# Self-test: a minibinder against scallop C-type lectin 5

The target is C-type lectin 5 from Pectinidae.

Target sequence: MFNLYGVLLPVLLLVINLRGVQSQNVTCQQDWTAYGGHCYWSVPGLKKSWNDAQSDCQSRDSNLVKIETAEENSWLETIATLSDHQWIGATDRDKEGEWRWISDNSLVSFTAWGSGEPNNVDDNEHCGHVYVGARWNDLVCSMLFGFICEKEG

Starting binder: QSAEERRRFQELFVAGQDRLAAQQRRLEAAPDAGSPESRERQERIIAAIRDAKQVYNEYLRSQ

Predicted structure:
């Protein structure tokens, strides 16, 4: 009798835990794309400074994208033209060399900087963008690029 | 015309960065990427990326 209860009870508890995980699927509003429990938005040809791009994202109840994994970073090519260069939410304006995400002020831990980057040329490059090969560069925040917004699903 | 000139300068800068980044990716992916010769070429590309950024930043300061 104990073998039957010992097998059934653990299986039931596992099933309950899997249901919680499976409930994390999200549906995004029109023109937004779902990935990893978040919703993403980018428009071909729309270019703004880093600050204006963040303001545009905020008007859409979102922020410039926070990139947490290599898989997410590579996936961005499916929703954005990286050859146009795209602003991301990474900045070190508050403290040089300390890169943080504008969305939640967390430290940047995953990085995809191009070789030799960030180089903060002339102490004037404080905003991150993603480009071809899903690599990042630090540039002057006033440059006009595309941008990627992200929000919770 | 000043806005058009700034747009053209950014386009030239970005195109140059894209060409240098493509060269860097090719060297990094090559079988000899770790060789002294390849590392020297890679260092020259990194320096060129930095030099182009400096030229572009000097242009911005002159505006």
């Amino acid at each position: 009798m104990f073998n039957l209860y010992g097998v059934l009870l653990p299986v039931l508890l596992l099933v309950i835990n899997l249901r919680g995980v499976q409930s994390q699927n999200v549906t995004c509003q029109q023109d937004w794309t779902a990935y990893g429990g978040h919703c993403y938005w980018s428009v071909p040809g729309l270019k703004k400074s880093w600050n204006d791009a963040q303001s545009d994202c905020q008007s859409r109840d979102s922020n410039l994208v926070k990139i947490e994994t290599a898989e997410e970073n590579s996936w961005l090519e499916t929703i954005a033209t990286l050859s146009d260069h795209q602003w991301i939410g990474a900045t070190d304006r508050d403290k040089e060399g300390e890169w943080r995400w504008i969305s939640d002020n967390s430290l940047v831990s995953f990085t995809a900087w191009g070789s030799g980057e960030p180089n903060n040329v002339d102490d004037n490059e404080h905003c991150g963008h993603v480009y071809v090969g899903a690599r990042w560069n630090d540039l002057v925040c006033s440059m006009l690029f595309g941008f990627i917004c992200e929000k919770e699903g | 015309q000043s806005a058009e000139e700034r747009r053209r300068f950014q386009e030239l800068f970005v195109a140059g960065q894209d060409r240098l980044a493509a060269q860097q990716r090719r060297l990094e992916a090559a079988p000899d990427a770790g060789s002294p010769e390849s590392r020297e070429r890679q260092e020259r590309i990194i320096a060129a990326i930095r030099d182009a950024k400096q030229v572009y930043n000097e242009y911005l300061r002159s505006q």

Every structure and outcome here is a model's prediction, not a laboratory measurement.

## Trial 1

Q: Is predicted binding increased, decreased or unchanged by Arg41Ala in the starting binder, the first incumbent?

A: Greatly decreased, and the incumbent stays. The model cannot place the variant reliably. Arg41, in the binder's second helix, has no lasting contact with the target, so contacts do not explain the loss.

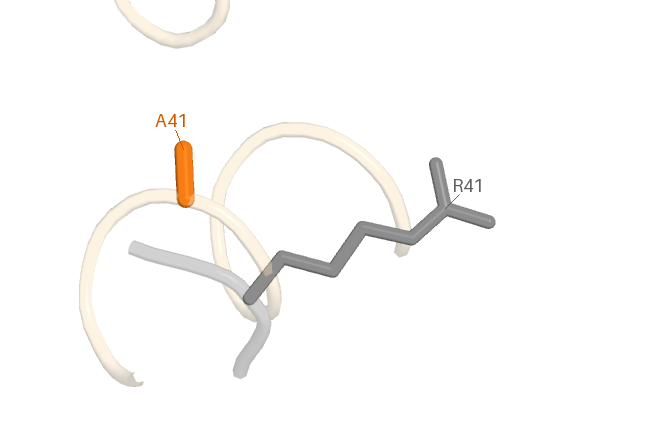
Arg41Ala overlaid on the earlier pose, with the old side chain gray, the new one orange and no target residue (blue elsewhere) near enough to draw. Each close-up shows one of several predicted models, with close polar atoms joined by dashes; the text follows the consensus of the predictions, so the two can differ.

## Trial 2

Q: What is Asp18Leu predicted to do to the interaction?

A: It loosens it greatly and is dropped. Asp18, in the binder's first helix, hydrogen-bonds to target His85. Leucine's side chain cannot make that bond, which may be why no dependable binding mode emerges.

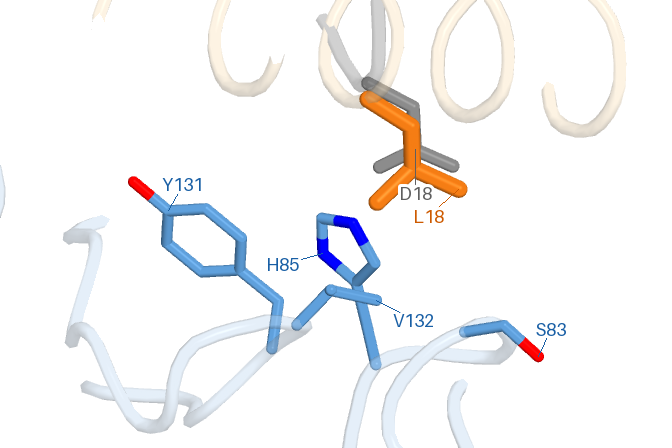
Asp18Leu with target Ser83, His85, Tyr131 and Val132.

## Trial 3

Q: Does Val14His reduce the binder's predicted affinity?

A: Yes, sharply, and valine stays. From the first helix, Val14 rests against target His85 and Phe145. A larger, more polar histidine probably fits poorly against those rings, and the variant's placement becomes uncertain.

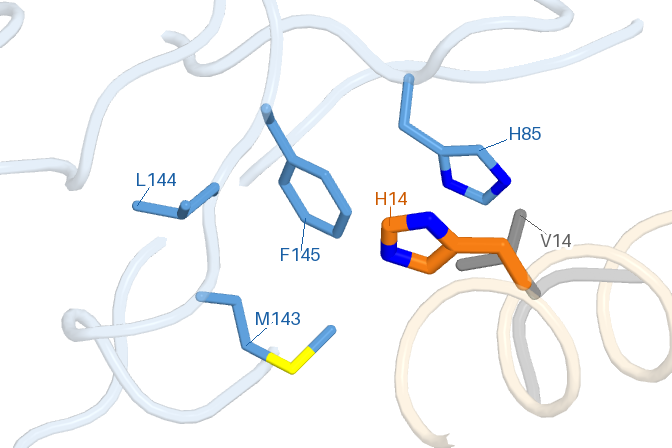
Val14His with target His85, Met143, Leu144 and Phe145.

## Trial 4

Q: True or false: Arg25Val + Lys53Arg + Leu60Ile boosts predicted affinity.

A: False; it falls steeply, no convincing complex emerges, and the set is discarded. In the incumbent, Arg25 lies against target Val132 and Arg135, and Leu60 against target Val140. Lys53, in the second helix, forms salt bridges with target Glu117, Glu125 and Asp138 and hydrogen bonds with Asn119 and Asn137. Arginine keeps the charge but may be too bulky for this acidic site, though no single replacement can be blamed.

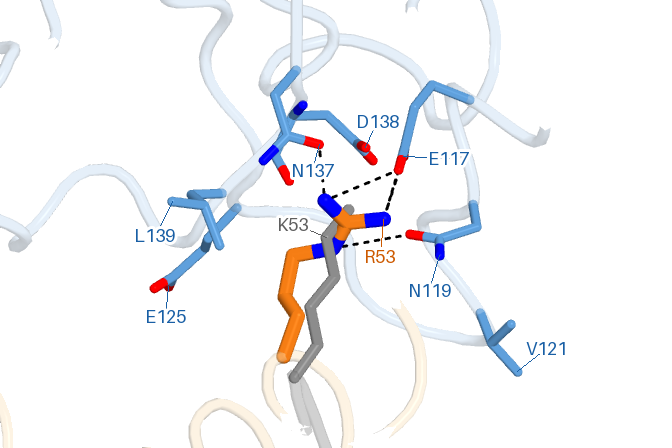
Lys53Arg amid target Glu117, Asn119, Glu125, Asn137 and Asp138.

## Trial 5

Q: Is Gln10Met + Val55Ala + Asn57Gln a predicted improvement over the incumbent?

A: No, it is a long step backward, with no reliable docking, and the incumbent stands. Gln10, in the first helix, leans on target Met143 and hydrogen-bonds to the backbone of Leu144, a bond methionine is ill suited to make. Binder Asn57 bonds to the backbone of target Val121, while Val55 has no regular partner. This trial cannot separate their effects.

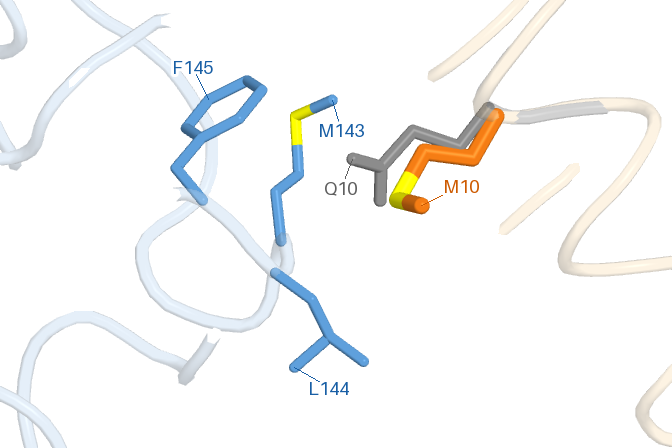
Gln10Met overlaid on the earlier pose, beside target Met143, Leu144 and Phe145.

## Trial 6

Q: Classify predicted binding after Asn57Gln alone as increased, decreased or unchanged.

A: Essentially unchanged, so asparagine stays. The longer amide, in the second helix, trades the backbone hydrogen bond to target Val121 for packing against that residue, and binder Lys53 loses its salt bridge to target Glu125. This tolerance suggests that the loss in Trial 5 involves the other replacements.

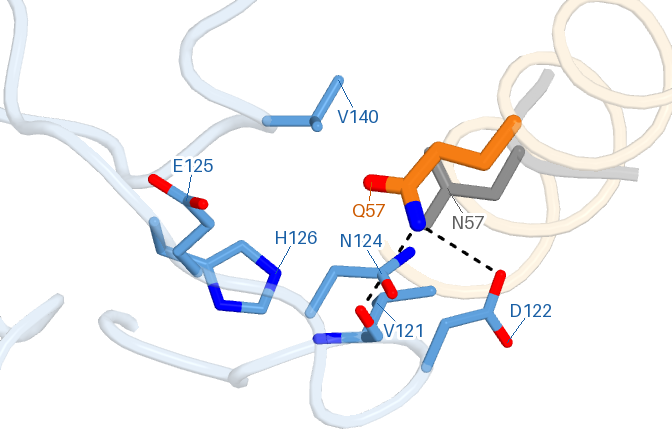
Asn57Gln near target Val121, Asp122, Glu125 and Val140.

## Trial 7

Q: Say what Gln10Leu + Arg25Glu + Arg50His is expected to do to the interaction.

A: It loosens it greatly, leaving the binder's position unresolved, and none is kept. Leucine cannot reproduce Gln10's hydrogen bond to the backbone of target Leu144. Glutamate reverses the charge beside target Val132 and Arg135, and histidine shortens the side chain that reaches target Val121. Any of these could contribute.

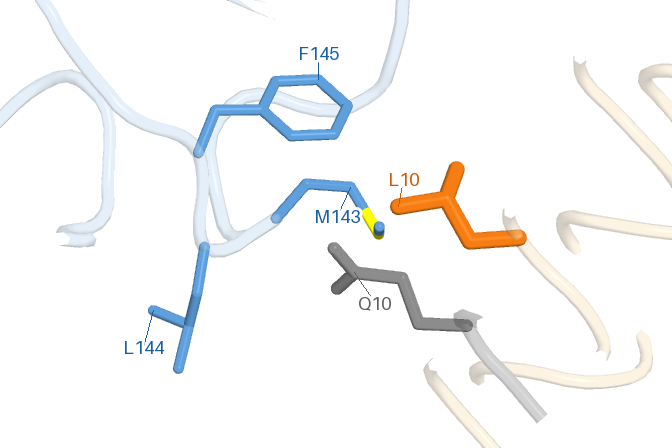
Gln10Leu with target Met143, Leu144 and Phe145.

## Trial 8

Q: Does Gln17Leu reduce the modelled affinity?

A: No, it raises it, and the variant becomes the incumbent. Gln17, in the first helix, only grazes target Asn137, whereas leucine also brushes target Leu139. A nonpolar side chain plausibly suits that hydrophobic neighbor better, although the contact is light.

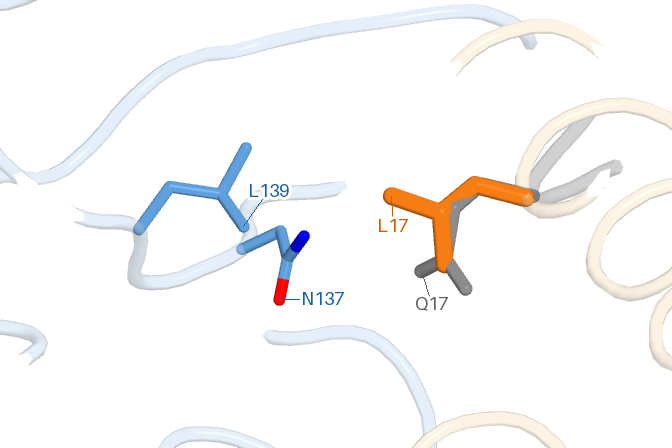
Gln17Leu with target Asn137 and Leu139.

## Trial 9

Q: True or false: Tyr56Ser boosts predicted affinity.

A: False; it goes down, and tyrosine stays. The ring, in the second helix, lies against target Met143, which serine scarcely reaches. Binder Leu60 switches from target Val140 to Met143, and binder Gln42 gains a hydrogen bond to target Ser115, but these apparently cannot make up for the ring's broad surface.

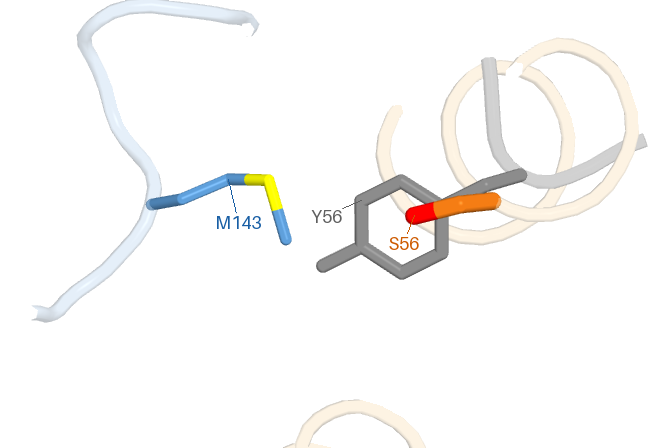
Tyr56Ser with target Met143.

## Trial 10

Q: Is Val14Ser + Lys53Tyr + Asn57Glu expected to bind better than the incumbent?

A: No, far worse; the model finds no trustworthy arrangement, and the set is dropped. Serine offers target His85 and Phe145 less nonpolar surface, tyrosine removes the positive charge from the acidic site, and glutamate adds negative charge near target Asp122. Each is a plausible cause, but none is isolated.

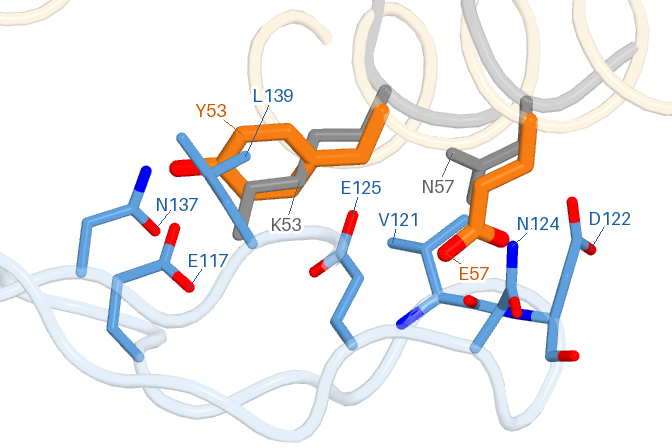
Lys53Tyr + Asn57Glu overlaid on the earlier pose, near target Glu117, Val121, Asp122 and Glu125.

## Trial 11

Q: Is computed binding increased, decreased or unchanged by Gln10Gly?

A: Greatly decreased, so glutamine stays. Its contacts with target Met143 and Leu144 vanish, and the binder moves, leaving Gly10 faintly touching target Val132. Binder Gln24, Arg25 and Ile46 also lose contacts with target Ser115, Arg135 and Gly116, respectively. Gln10 thus seems to anchor the binder's orientation, though glycine may also weaken the helix.

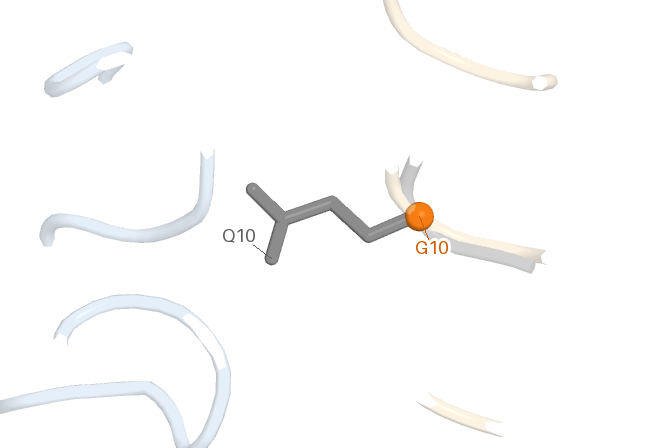
Gln10Gly with the old binder overlaid on the new pose and no target residue near enough to draw.

## Trial 12

Q: What does the model expect Gln10Glu + Gln54Met + Tyr56His to do to the interaction?

A: It loosens it greatly, no binding mode is credible, and the incumbent holds. Glutamate resembles glutamine in shape but lacks the amide donor, which may cost the bond to target Leu144's backbone. Methionine alters a contact with target Val121, and histidine offers target Met143 a smaller, more polar ring. Their separate shares are unknown.

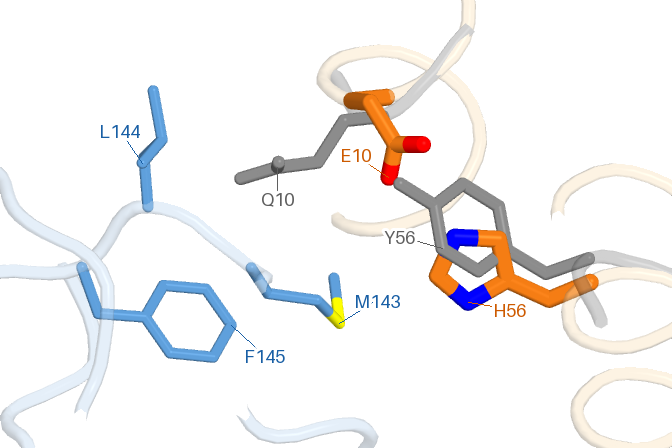
Gln10Glu + Tyr56His overlaid on the earlier pose, beside target Met143, Leu144 and Phe145.

## Trial 13

Q: Does Ala21Phe + Ala30Gly + Arg41Ala reduce predicted affinity?

A: No, it raises it, and all three join Leu17 in the new incumbent. Ala21, in the first helix, meets only target Tyr131, while phenylalanine extends to Asn137 as well. Binder positions 30, in the loop, and 41 have no lasting target contact before or after. The added aromatic surface is the likeliest explanation, but it is not tested alone. Arg41Ala is harmful by itself in Trial 1, so its effect appears to depend on the surrounding sequence.

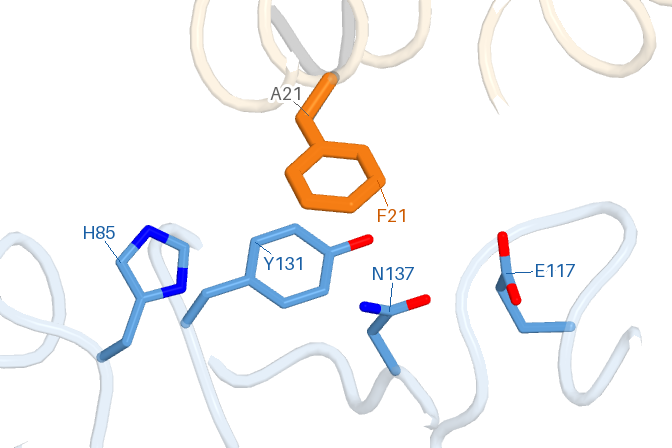
Ala21Phe with target His85, Glu117, Tyr131 and Asn137.

## Trial 14

Q: True or false: Phe21Glu boosts the expected affinity.

A: False; it drops sharply, and phenylalanine stays. Glutamate still meets target Tyr131 but loses Asn137, and binder Asn57 loses the hydrogen bond it now makes to target Asp122. Since alanine and phenylalanine both fit here, the site probably prefers a nonpolar group, and nearby target Glu117 may repel an acid.

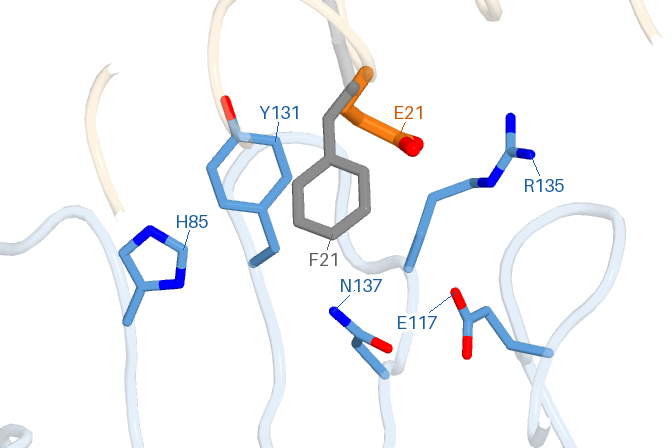
Phe21Glu with target His85, Glu117, Tyr131, Arg135 and Asn137.

## Trial 15

Q: Is Ile49Met an improvement over the incumbent in predicted binding?

A: No, it is a step backward and is dropped. Ile49, in the second helix, lightly touches target Glu117 and Asn119, while methionine skims Ser115 and Glu117. Such faint contacts do not account for the decline.

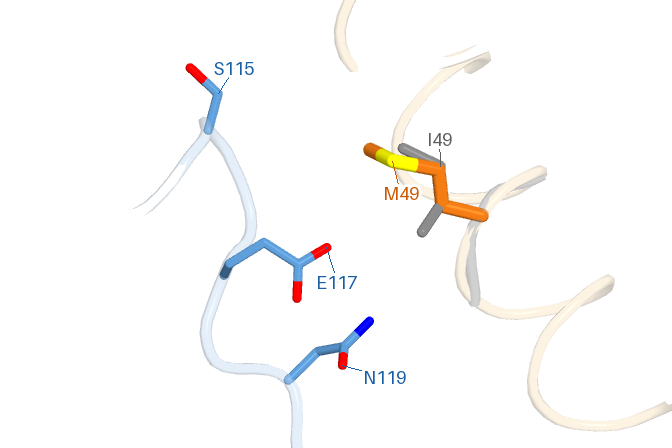
Ile49Met with target Ser115, Glu117 and Asn119.

## Trial 16

Q: Classify predicted binding after Gln23Glu + Asn57Gln + Leu60Phe as increased, decreased or unchanged.

A: About unchanged, so the incumbent remains. Binder position 23 stays clear of the target. Gln57 exchanges target Asp122 for a backbone hydrogen bond to Val121 and packing against Val121 and Val140, while Phe60 meets target Ser142 instead of Val140. As in Trial 6, binder Lys53 loses target Glu125. Gains and losses may cancel at this end of the second helix.

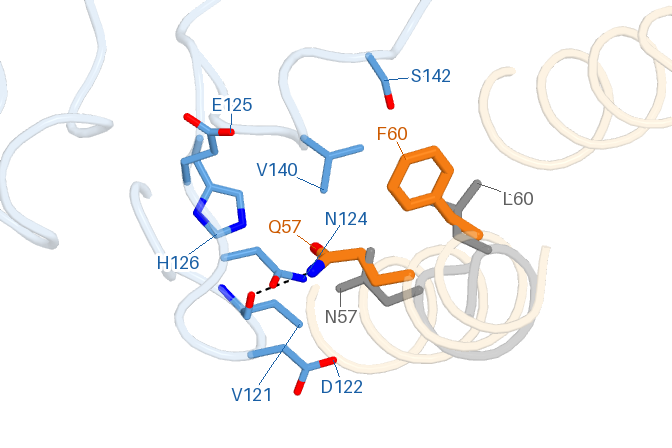
Asn57Gln + Leu60Phe near target Val121, Asp122, Val140 and Ser142.

## Trial 17

Q: Say what Arg7Gln is predicted to do to the interaction.

A: Nothing notable; the interaction holds, and arginine stays. Arg7, early in the first helix, has no regular target partner, and glutamine merely grazes target Leu144, presumably too lightly to matter.

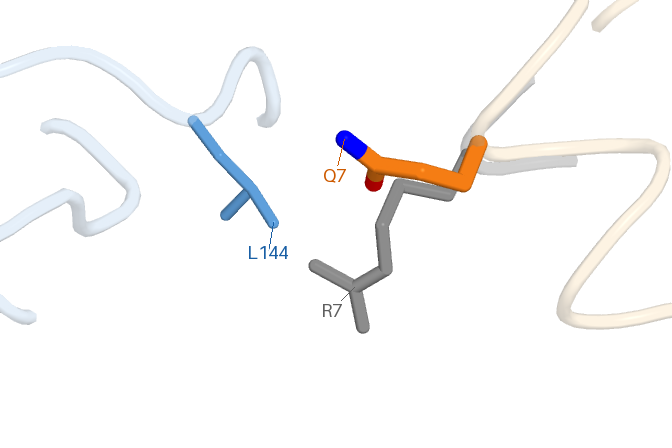
Arg7Gln with target Leu144.

## What the predictions favor

The best design is the incumbent from Trial 13, carrying Gln17Leu + Ala21Phe + Ala30Gly + Arg41Ala. It is predicted to bind far better than the start, through a confidently modelled interface.

Final binder: QSAEERRRFQELFVAGLDRLFAQQRRLEAGPDAGSPESREAQERIIAAIRDAKQVYNEYLRSQ

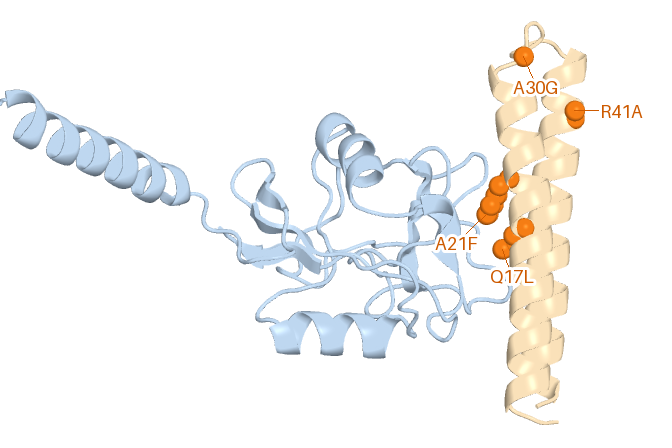
The final complex, with the target pale blue, the binder pale orange and side chains that differ from the start as orange spheres.

On the binder's first helix, the predictions favor hydrogen-bonding side chains at Gln10, for target Leu144's backbone, and at Asp18, for target His85. They favor nonpolar ones at Val14, against target His85 and Phe145, at Leu17, now settled against target Leu139, and at Phe21, against target Tyr131 and Asn137.

On the second helix, they favor a large ring at Tyr56 to cover target Met143, and keeping Lys53 among target Glu117, Glu125 and Asp138, although that lysine is never replaced alone. Binder positions 7, 23, 57 and 60 tolerate some change without a predicted gain.

The predictions argue against removing the hydrogen-bonding groups at binder positions 10 and 18, and against histidine at 14, glutamate at 21, methionine at 49 or serine at 56. Even a residue away from the interface, such as binder Arg41, is not automatically safe to replace.